# Designing a nanobody against archease

The target is protein archease, and the binder is a nanobody (VHH) of 120 residues.

Target sequence: MLGGRARLMFTGALIPFEGLNVEGGYRFLEHSSDVYVEAWGESLEEAFRQAAKAMFDTMTDLRLVEHRVEVEVSAEGFDEQELLYSWLEALLVKYEVESLLFSEFKIYPIRREGEILKLKASAYGEPLNLEKHPSKVEIKAVTYHLMEIERMEKGFRVRVLFDS

Starting nanobody: QVQLVESGGGLVQAGGSLRLSCAASGSIFRILAMGWYRQAPGKQREVVATSFSSGSTNYADSVKGRFTISRDNDKNTVDLQMNNLKPEDTADYYCRARVADASAGIESYWGQGTQVTVSS

This is the structural model for those sequences.
């Protein structure tokens, strides 16, 4: 009689299951018209970092974005979902206004000040170069639709839908 | 550089209604959130209602069902319809906005406040 729970692994774009390595990652879920992302990590900050990487991997090839500049980004919200929304929206605004692409993030511990959660981070990347960075899918907005944040046995999982 | 201007405060009898309005102007790329806070004499400033760019809203428990926040993205305004007012609603009311300005800076801005007095 086998004790414990077996880890299920499926090749190719497979859904993680309980017991998988929780260092962090992201994947794209099926959706009829928009981009639906699932991201996870050992901490809420790591899950948020992975969601940000997924957002930029949606718009370009993340591997082609070099770390030439560092930009400070901040976000706040009344709860974790509003904080996730605010985090991703702040990055999208930087892309839209300053034409900056990011491929790496350092998120400091989320702090509560009164009723407000606050996040600070460094985002690393470079200016958009149309000859270097392929144009994949343009994100028009971060949405609250289908947004989820779940605490798991070891870490966190978030889901967010981007309007394209 | 963003400026917020409130209007609509005043004196009203308990059970009455007021509508506050706040207009944002200046170097605005996108308004991420707009809302209302209030501060009664001798108390800490507290959130009353917030409208987020996502379309979601948040209300303090003390005003749910009586206050309605609404936002006009074309005019960069936020309104607060206050119904069934109580003496406990007496406070200075402040508009707050989180704004991405033309330099992609995200900052919070506050209005100067408008006084609401609810007489019993």
């Amino acid at each position: 009689m086998l004790g414990g729970r077996a880890r299920l692994m499926f090749t190719g774009a497979l859904i993680p299951f309980e017991g998988l390595n929780v260092e962090g990652g992201y994947r794209f879920l099926e959706h009829s018209s928009d981009v639906y992302v699932e991201a996870w990590g050992e901490s809420l900050e790591e899950a948020f970092r992975q969601a940000a990487k997924a957002m930029f991997d949606t718009m370009t090839d993340l591997r082609l974005v070099e770390h030439r500049v560092e930009v400070e980004v901040s976000a706040e919200g009344f709860d974790e979902q509003e904080l996730l929304y605010s985090w991703l929206e702040a990055l999208l605004v930087k892309y839209e206004v300053e034409s900056l692409l990011f491929s790496e993030f350092k998120i400091y511990p989320i702090r509560r000040e009164g009723e407000i959660l606050k996040l600070k981070a460094s985002a690393y990347g470079e200016p958009l170069n149309l000859e270097k960075h392929p144009s994949k899918v343009e994100i028009k907005a971060v949405t609250y639709h289908l947004m989820e944040i779940e605490r798991m046995e070891k870490g966190f999982r978030v889901r967010v839908l981007f309007d394209s | 550089q963003v400026q917020l201007v409130e209007s609509g405060g005043g004196l009203v009898q308990a059970g009455g209604s007021l509508r506050l309005s706040c207009a944002a102007s200046g170097s605005i790329f996108r308004i991420l959130a707009m809302g209302w806070y209030r501060q009664a004499p001798g108390k800490q400033r507290e959130v009353v209602a917030t409208s987020f760019s996502s379309g979601s809203t948040n209300y303090a428990d003390s005003v749910k069902g009586r206050f309605t926040i609404s936002r006009d993205n074309d005019k960069n305004t936020v309104d607060l319809q206050m119904n069934n007012l109580k003496p406990e609603d007496t406070a200075d009311y402040y508009c707050r906005a989180r704004v991405a300005d033309a330099s992609a800076g995200i900052e919070s801005y506050w209005g100067q406040g408008t006084q609401v007095t609810v007489s019993s």

Nothing here is measured: the structures are computed, and the effect of each change is inferred from how the modelled interface looks. Residues are numbered sequentially along each chain, not by an antibody scheme.

The starting design sits against a helical, glutamate-rich face of archease, using all three of its binding loops (CDRs). In CDR1, Phe29 rests on the target's Glu96 and Val97, Arg30 forms a salt bridge with Glu96, and Leu32 lies against Glu89. CDR2 meets the target's Glu82, Tyr85, Glu89 and Tyr144. In CDR3, Arg96 pairs with the target's Glu76 and Arg98 hydrogen-bonds to Ser86, while Ala104 and Ile106 lean on the helix. Framework residue Val47 touches the target's Phe78.

Each trial alters the baseline, meaning the best design so far. All changes are in the nanobody.

Trial 1. Does p.Arg96Glu confer improved recognition of the target? Result: No, predicted recognition worsens. The CDR3 arginine forms a salt bridge with the target's Glu76, and with glutamate in its place the nanobody has no reliable modelled position. Losing a positive charge beside this acidic surface is the likely problem, perhaps compounded by repulsion.

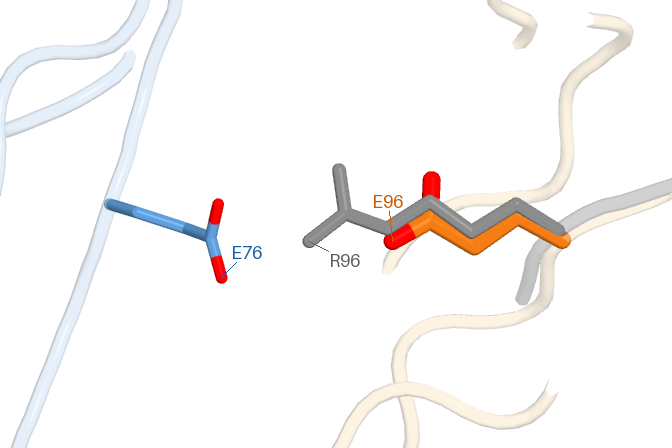
The p.Arg96Glu variant laid onto the baseline's pose near target Glu76, with the old side chain gray, the new one orange and target residues blue. Only one of the repeated predictions is pictured each time, with dashes for its possible hydrogen bonds; the discussion ignores those that don't recur across predictions.

Trial 2. Is p.Leu32His a neutral change as far as binding goes? Result: No, it is predicted to be detrimental. Leu32 in CDR1 packs against the target's Glu89, whereas the histidine variant finds no convincing placement. A rigid, polar ring may fit poorly where a branched hydrocarbon sits.

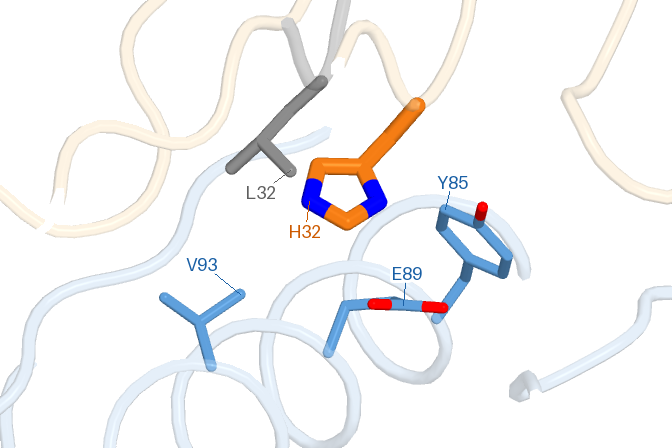
Close-up of p.Leu32His with target Tyr85, Glu89 and Val93.

Trial 3. Is predicted binding to the target worse or better with p.Arg96Gln? Result: Worse. Glutamine can donate hydrogen bonds but cannot reproduce the salt bridge to the target's Glu76, and the pose again becomes uncertain. Since a neutral replacement also loses ground, the arginine's charge or reach probably matters in itself.

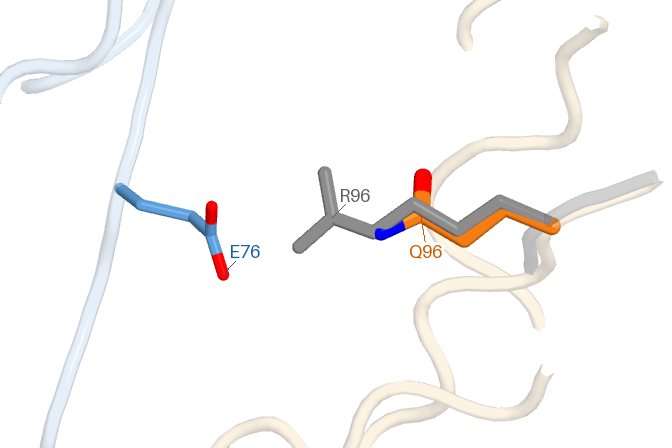
The p.Arg96Gln variant laid onto the baseline's pose, beside target Glu76.

Trial 4. How does p.Ala33Leu alter the way the binder recognises the target? Result: Predicted recognition improves. Alanine at this CDR1 position makes no consistent contact, but leucine reaches the target's Glu82 and Tyr85, plausibly filling a gap. The surroundings shift too: the nanobody's Leu32 gains a backbone hydrogen bond to Tyr85, Ser54 meets Thr143, and Arg96 meets Phe78. Its Val47, Phe52 and Ser53 let go of Phe78, Glu82 and Glu89, respectively. Leu33 joins the baseline.

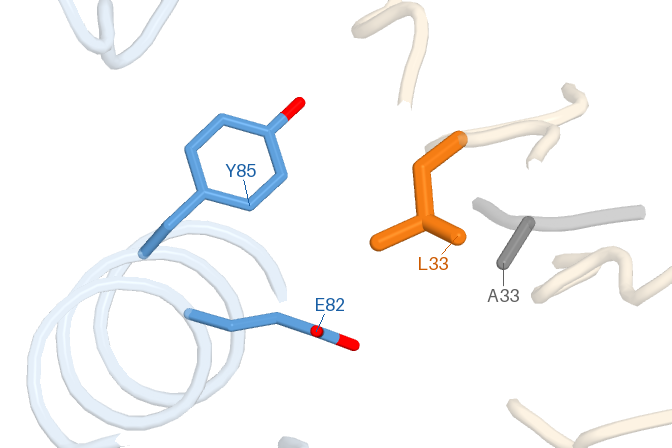
Close-up of p.Ala33Leu with target Glu82 and Tyr85.

Trial 5. Which better describes the p.Phe29Tyr + p.Ala102Trp variant: a stronger binder than the baseline, or a weaker one? Result: A much stronger binder, by prediction. In CDR1, tyrosine keeps phenylalanine's contact with the target's Val97 and adds a hydrogen bond to Glu96. In CDR3, tryptophan only grazes Val97, as alanine does, and the nanobody's Arg98 picks up a hydrogen bond to Ser86. The tyrosine hydroxyl is a tempting explanation, but the two changes arrive together, so neither can take the credit. Both are carried forward.

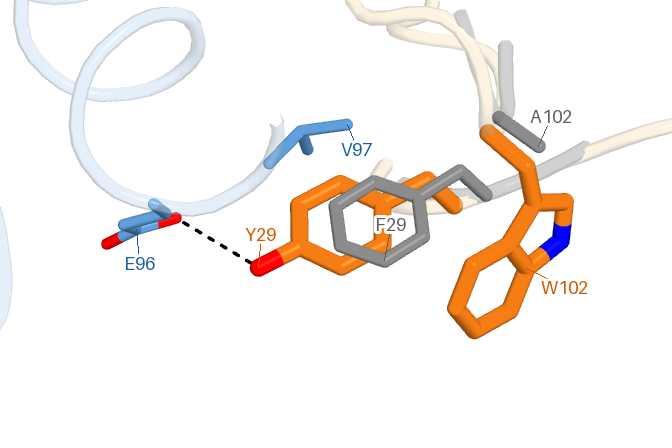
Close-up of p.Phe29Tyr + p.Ala102Trp with target Glu96 and Val97.

Trial 6. Does p.Ser54Ala confer improved recognition of the target? Result: Yes, modelled recognition improves. Serine and alanine at this CDR2 position both rest on the target's Thr143, so the contacts do not explain the gain. Possibly it helps to shed a hydroxyl that has no partner on the target. Ala54 is kept.

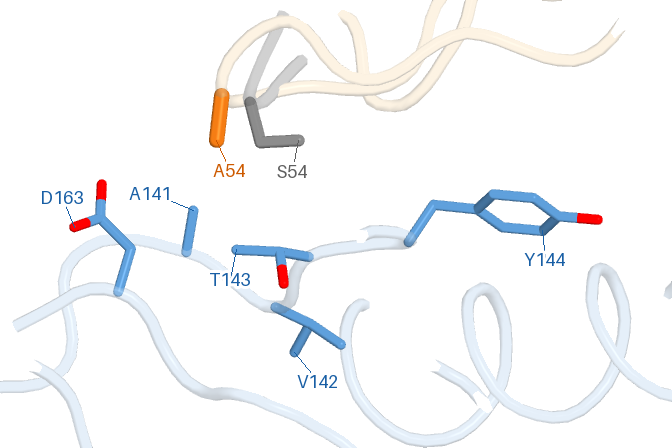
Close-up of p.Ser54Ala with target residues Ala141 to Tyr144 and Asp163.

Trial 7. Is p.Ser103Asn a neutral change as far as binding goes? Result: Yes, it is predicted to be about neutral. Either side chain merely brushes the target's Val97 and Glu98, suggesting that this CDR3 position lies at the rim of the interface. The baseline retains serine.

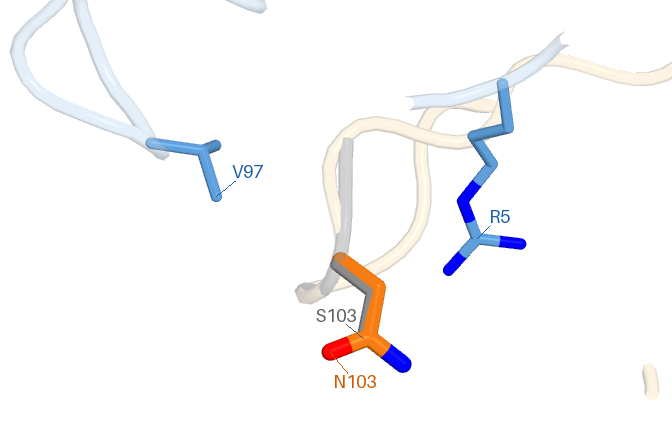
Close-up of p.Ser103Asn with target Arg5 and Val97.

Trial 8. Is predicted binding worse or better with p.Arg98Asn? Result: Much worse. In the baseline, this CDR3 arginine lies against the target's Glu76 and forms a salt bridge with it. The shorter, uncharged asparagine hardly reaches Glu76 or Ser86, and the nanobody's Ser108 also loses its hydrogen bond to Glu76. The arginine appears to hold together a small polar network.

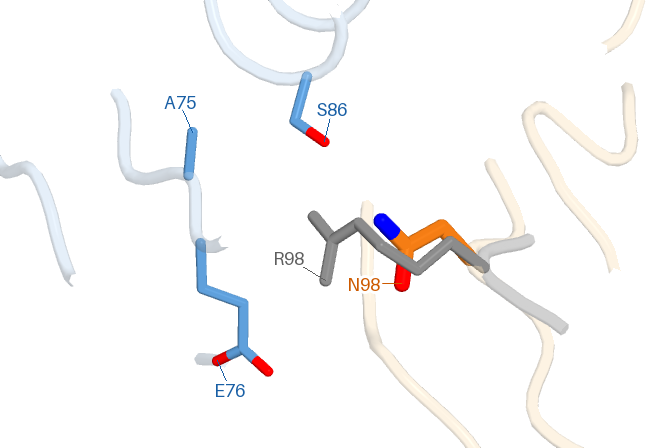
Close-up of p.Arg98Asn with target Ala75, Glu76 and Ser86.

Trial 9. How does p.Ala104Gly alter recognition of the target? Result: Predicted recognition is essentially unchanged. The CDR3 alanine nestles against the target's Lys94, Val97 and Glu98, while glycine only skims these and Val93. The methyl group seems to contribute little despite its contacts. Alanine stays.

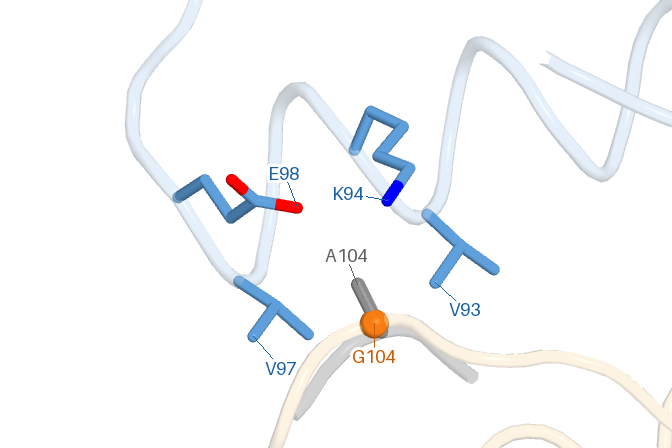
Close-up of p.Ala104Gly with target Val93, Lys94, Val97 and Glu98.

Trial 10. Is the p.Leu33Lys variant a stronger binder than the baseline, or a weaker one? Result: A far weaker one is predicted. Leucine packs against the target's Glu82 and Tyr85; with lysine, no dependable pose emerges. A nearby glutamate might seem to invite a positive charge, but this spot probably rewards nonpolar packing and makes a charge costly to bury.

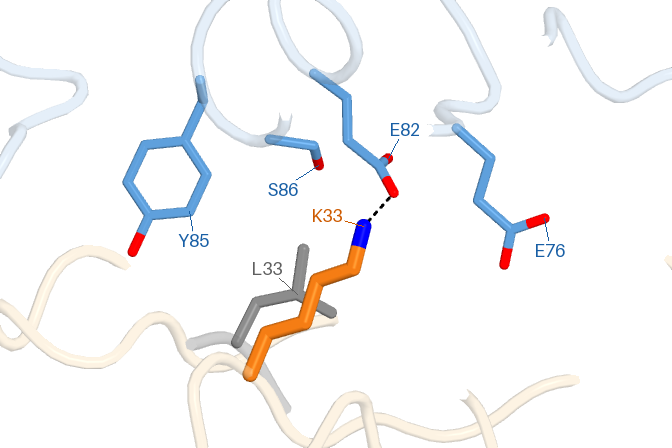
Close-up of p.Leu33Lys with target Glu76, Glu82, Tyr85 and Ser86.

Trial 11. Does p.Ser108Arg confer improved recognition of the target? Result: No, predicted recognition worsens sharply. Ser108 in CDR3 hydrogen-bonds to the target's Glu76, and the arginine variant cannot be placed with confidence. The nanobody's Arg98 already engages that glutamate, so another long side chain may crowd the site.

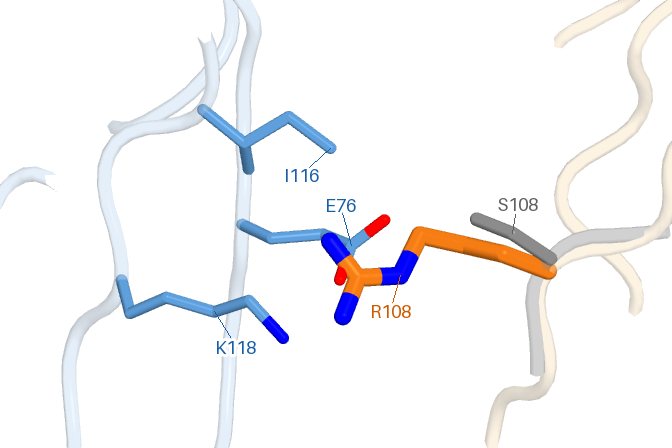
The p.Ser108Arg variant laid onto the baseline's pose, with target Glu76, Ile116 and Lys118.

Trial 12. Is p.Leu32Phe a neutral change as far as binding goes? Result: No, it is predicted to be highly detrimental. Phenylalanine preserves the backbone hydrogen bond to the target's Tyr85 and the packing on Glu89. It also reaches Val93, but the nanobody's Ile106 loses its own contact there. Together with the histidine trial, this suggests that a ring is the wrong shape for position 32, whether polar or not.

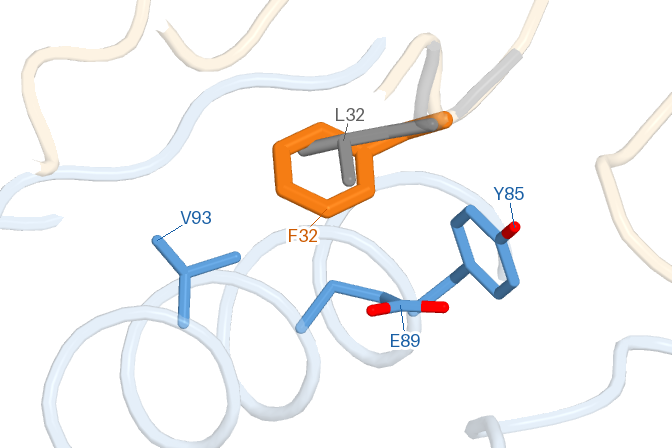
Close-up of p.Leu32Phe with target Tyr85, Glu89 and Val93.

Trial 13. Is predicted binding worse or better with p.Ser108Tyr? Result: Much worse. In place of serine's hydrogen bond to the target's Glu76, tyrosine lies against that residue and bonds to its backbone. The nanobody's Arg98 abandons Glu76 for the backbone of Ser74, and Arg30 loses a salt bridge with Glu89. New contacts from the nanobody's Leu32 to Val93 and Ser53 to Glu89 evidently do not compensate. As with arginine, bulk at position 108 seems disruptive.

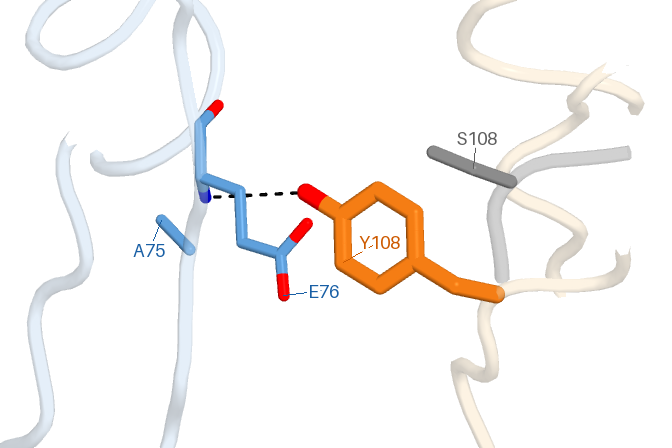
Close-up of p.Ser108Tyr with target Ala75 and Glu76.

Trial 14. How does p.Asp101Tyr alter recognition of the target? Result: Predicted recognition worsens. The CDR3 aspartate only just touches the target's Val97, and tyrosine makes no lasting contact. The nanobody's Ala104 slips off Lys94, while framework Arg45 meets the target's Glu115. These small shifts do not clearly explain the loss; an effect on loop shape is possible.

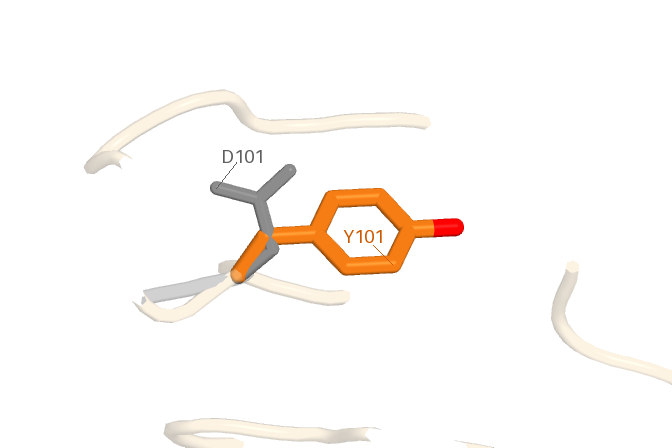
Close-up of p.Asp101Tyr, with no target residue near enough to be drawn.

Trial 15. Which better describes the p.Phe52Ile + p.Ala104Pro variant: a stronger binder than the baseline, or a weaker one? Result: A much weaker one, by prediction. In CDR2, isoleucine keeps phenylalanine's contacts with the target's Tyr85 and Tyr144 and adds Thr143. In CDR3, proline trades Lys94 for Val93 while staying on Val97 and Glu98. The nanobody's Leu32 gains packing on Tyr85, but Leu33 loses it, and Ser53 loses its backbone hydrogen bond there. The missing aromatic ring, the stiffer loop or both could be responsible.

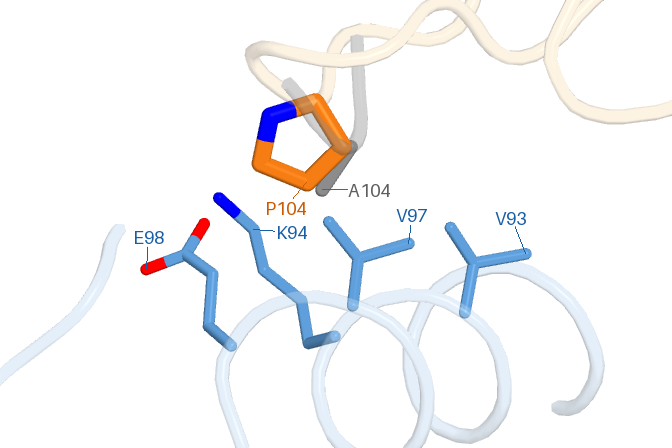
Close-up of p.Ala104Pro with target Val93, Lys94, Val97 and Glu98.

Trial 16. Does p.Ile106Val confer improved recognition of the target? Result: Yes, predicted recognition improves. The CDR3 isoleucine touches the target's Ala90 and Val93, whereas valine touches only Val93. Meanwhile, the nanobody's Tyr29 gains packing against the target's Glu96. Trimming one carbon may let the loops settle more comfortably on the helix. Val106 enters the baseline.

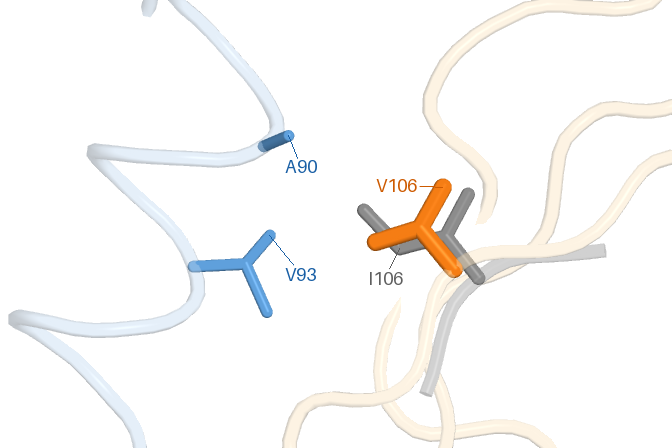
Close-up of p.Ile106Val with target Ala90 and Val93.

Trial 17. Is p.Phe52Ser + p.Asn58Ser neutral as far as binding goes? Result: No, the pair is predicted to be detrimental. In CDR2, Ser52 still touches the target's Tyr85 and Tyr144, though with less surface to offer, and Ser58 stays on Tyr144 without asparagine's hydrogen bond. The nanobody's Leu33, Tyr37 and Arg45 gain contacts, while Tyr29 loses packing on Glu96, Val47 leaves Phe78, and Ser53 loses a hydrogen bond to Tyr85. A looser hold on the two target tyrosines is plausible, but the changes cannot be judged separately.

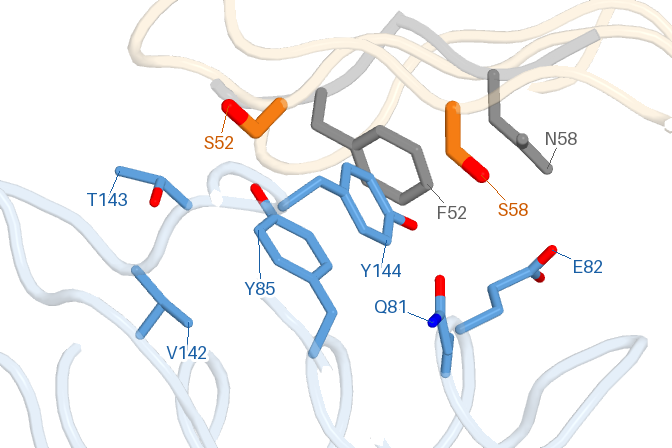
Close-up of p.Phe52Ser + p.Asn58Ser with target residues including Glu82, Tyr85 and Tyr144.

Trial 18. Is predicted binding worse or better with p.Tyr29Asp? Result: Far worse. The CDR1 tyrosine hydrogen-bonds to the target's Glu96 and lies against both Glu96 and Val97. With aspartate, the modelled complex has no trustworthy arrangement. The change removes the ring and brings a negative charge near a glutamate, and both probably hurt.

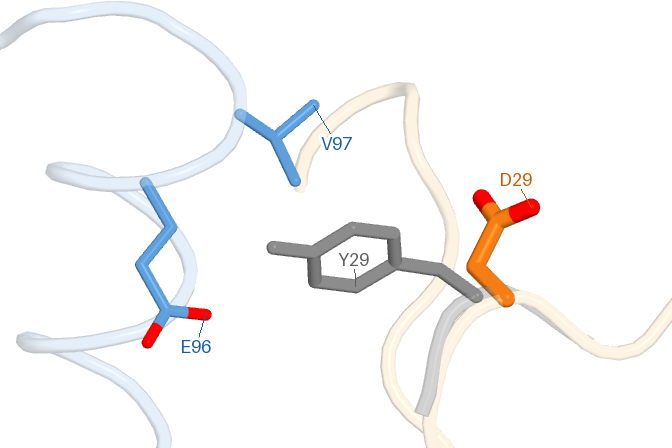
The p.Tyr29Asp variant laid onto the baseline's pose, with target Glu96 and Val97.

The best design overall comes from trial 16 and carries p.Phe29Tyr + p.Ala33Leu + p.Ser54Ala + p.Ala102Trp + p.Ile106Val. Its interface is modelled with confidence, and it is predicted to bind far better than the starting design.

Final nanobody: QVQLVESGGGLVQAGGSLRLSCAASGSIYRILLMGWYRQAPGKQREVVATSFSAGSTNYADSVKGRFTISRDNDKNTVDLQMNNLKPEDTADYYCRARVADWSAGVESYWGQGTQVTVSS

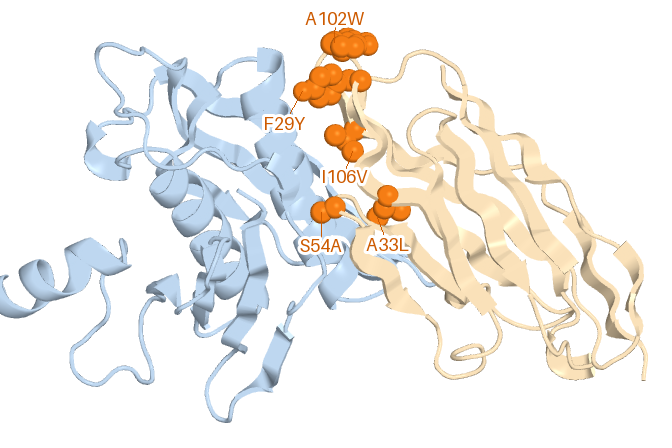
The whole final complex, with archease pale blue, the nanobody pale orange and the side chains that differ from the start as orange spheres.

So what does archease want from a binder? The predictions favor positive charge in specific places. In the final model, the nanobody's Arg96 and Arg98 both pair with the target's Glu76, Arg96 also reaches Glu82, and a small Ser108 completes the network. Arg30, never varied here, bridges to the target's Glu89 and Glu96.

Along the helix, the predictions favor modest aliphatic side chains: leucine at nanobody positions 32 and 33, and valine at 106. They also favor alanine over serine at 54, and tyrosine at 29, which enters alongside Trp102. Phe52 and Asn58, which between them hold the target's Tyr85 and Tyr144, look worth keeping, although they are only tested in paired changes. Position 103 tolerates asparagine, and 104 tolerates glycine.

The predictions argue against removing either CDR3 arginine, and against rings at 32, lysine at 33, aspartate at 29, tyrosine at 101 or bulk at 108. Even on this acidic surface, extra positive charge and extra contacts are no guarantee of better modelled binding: the side chain also has to fit.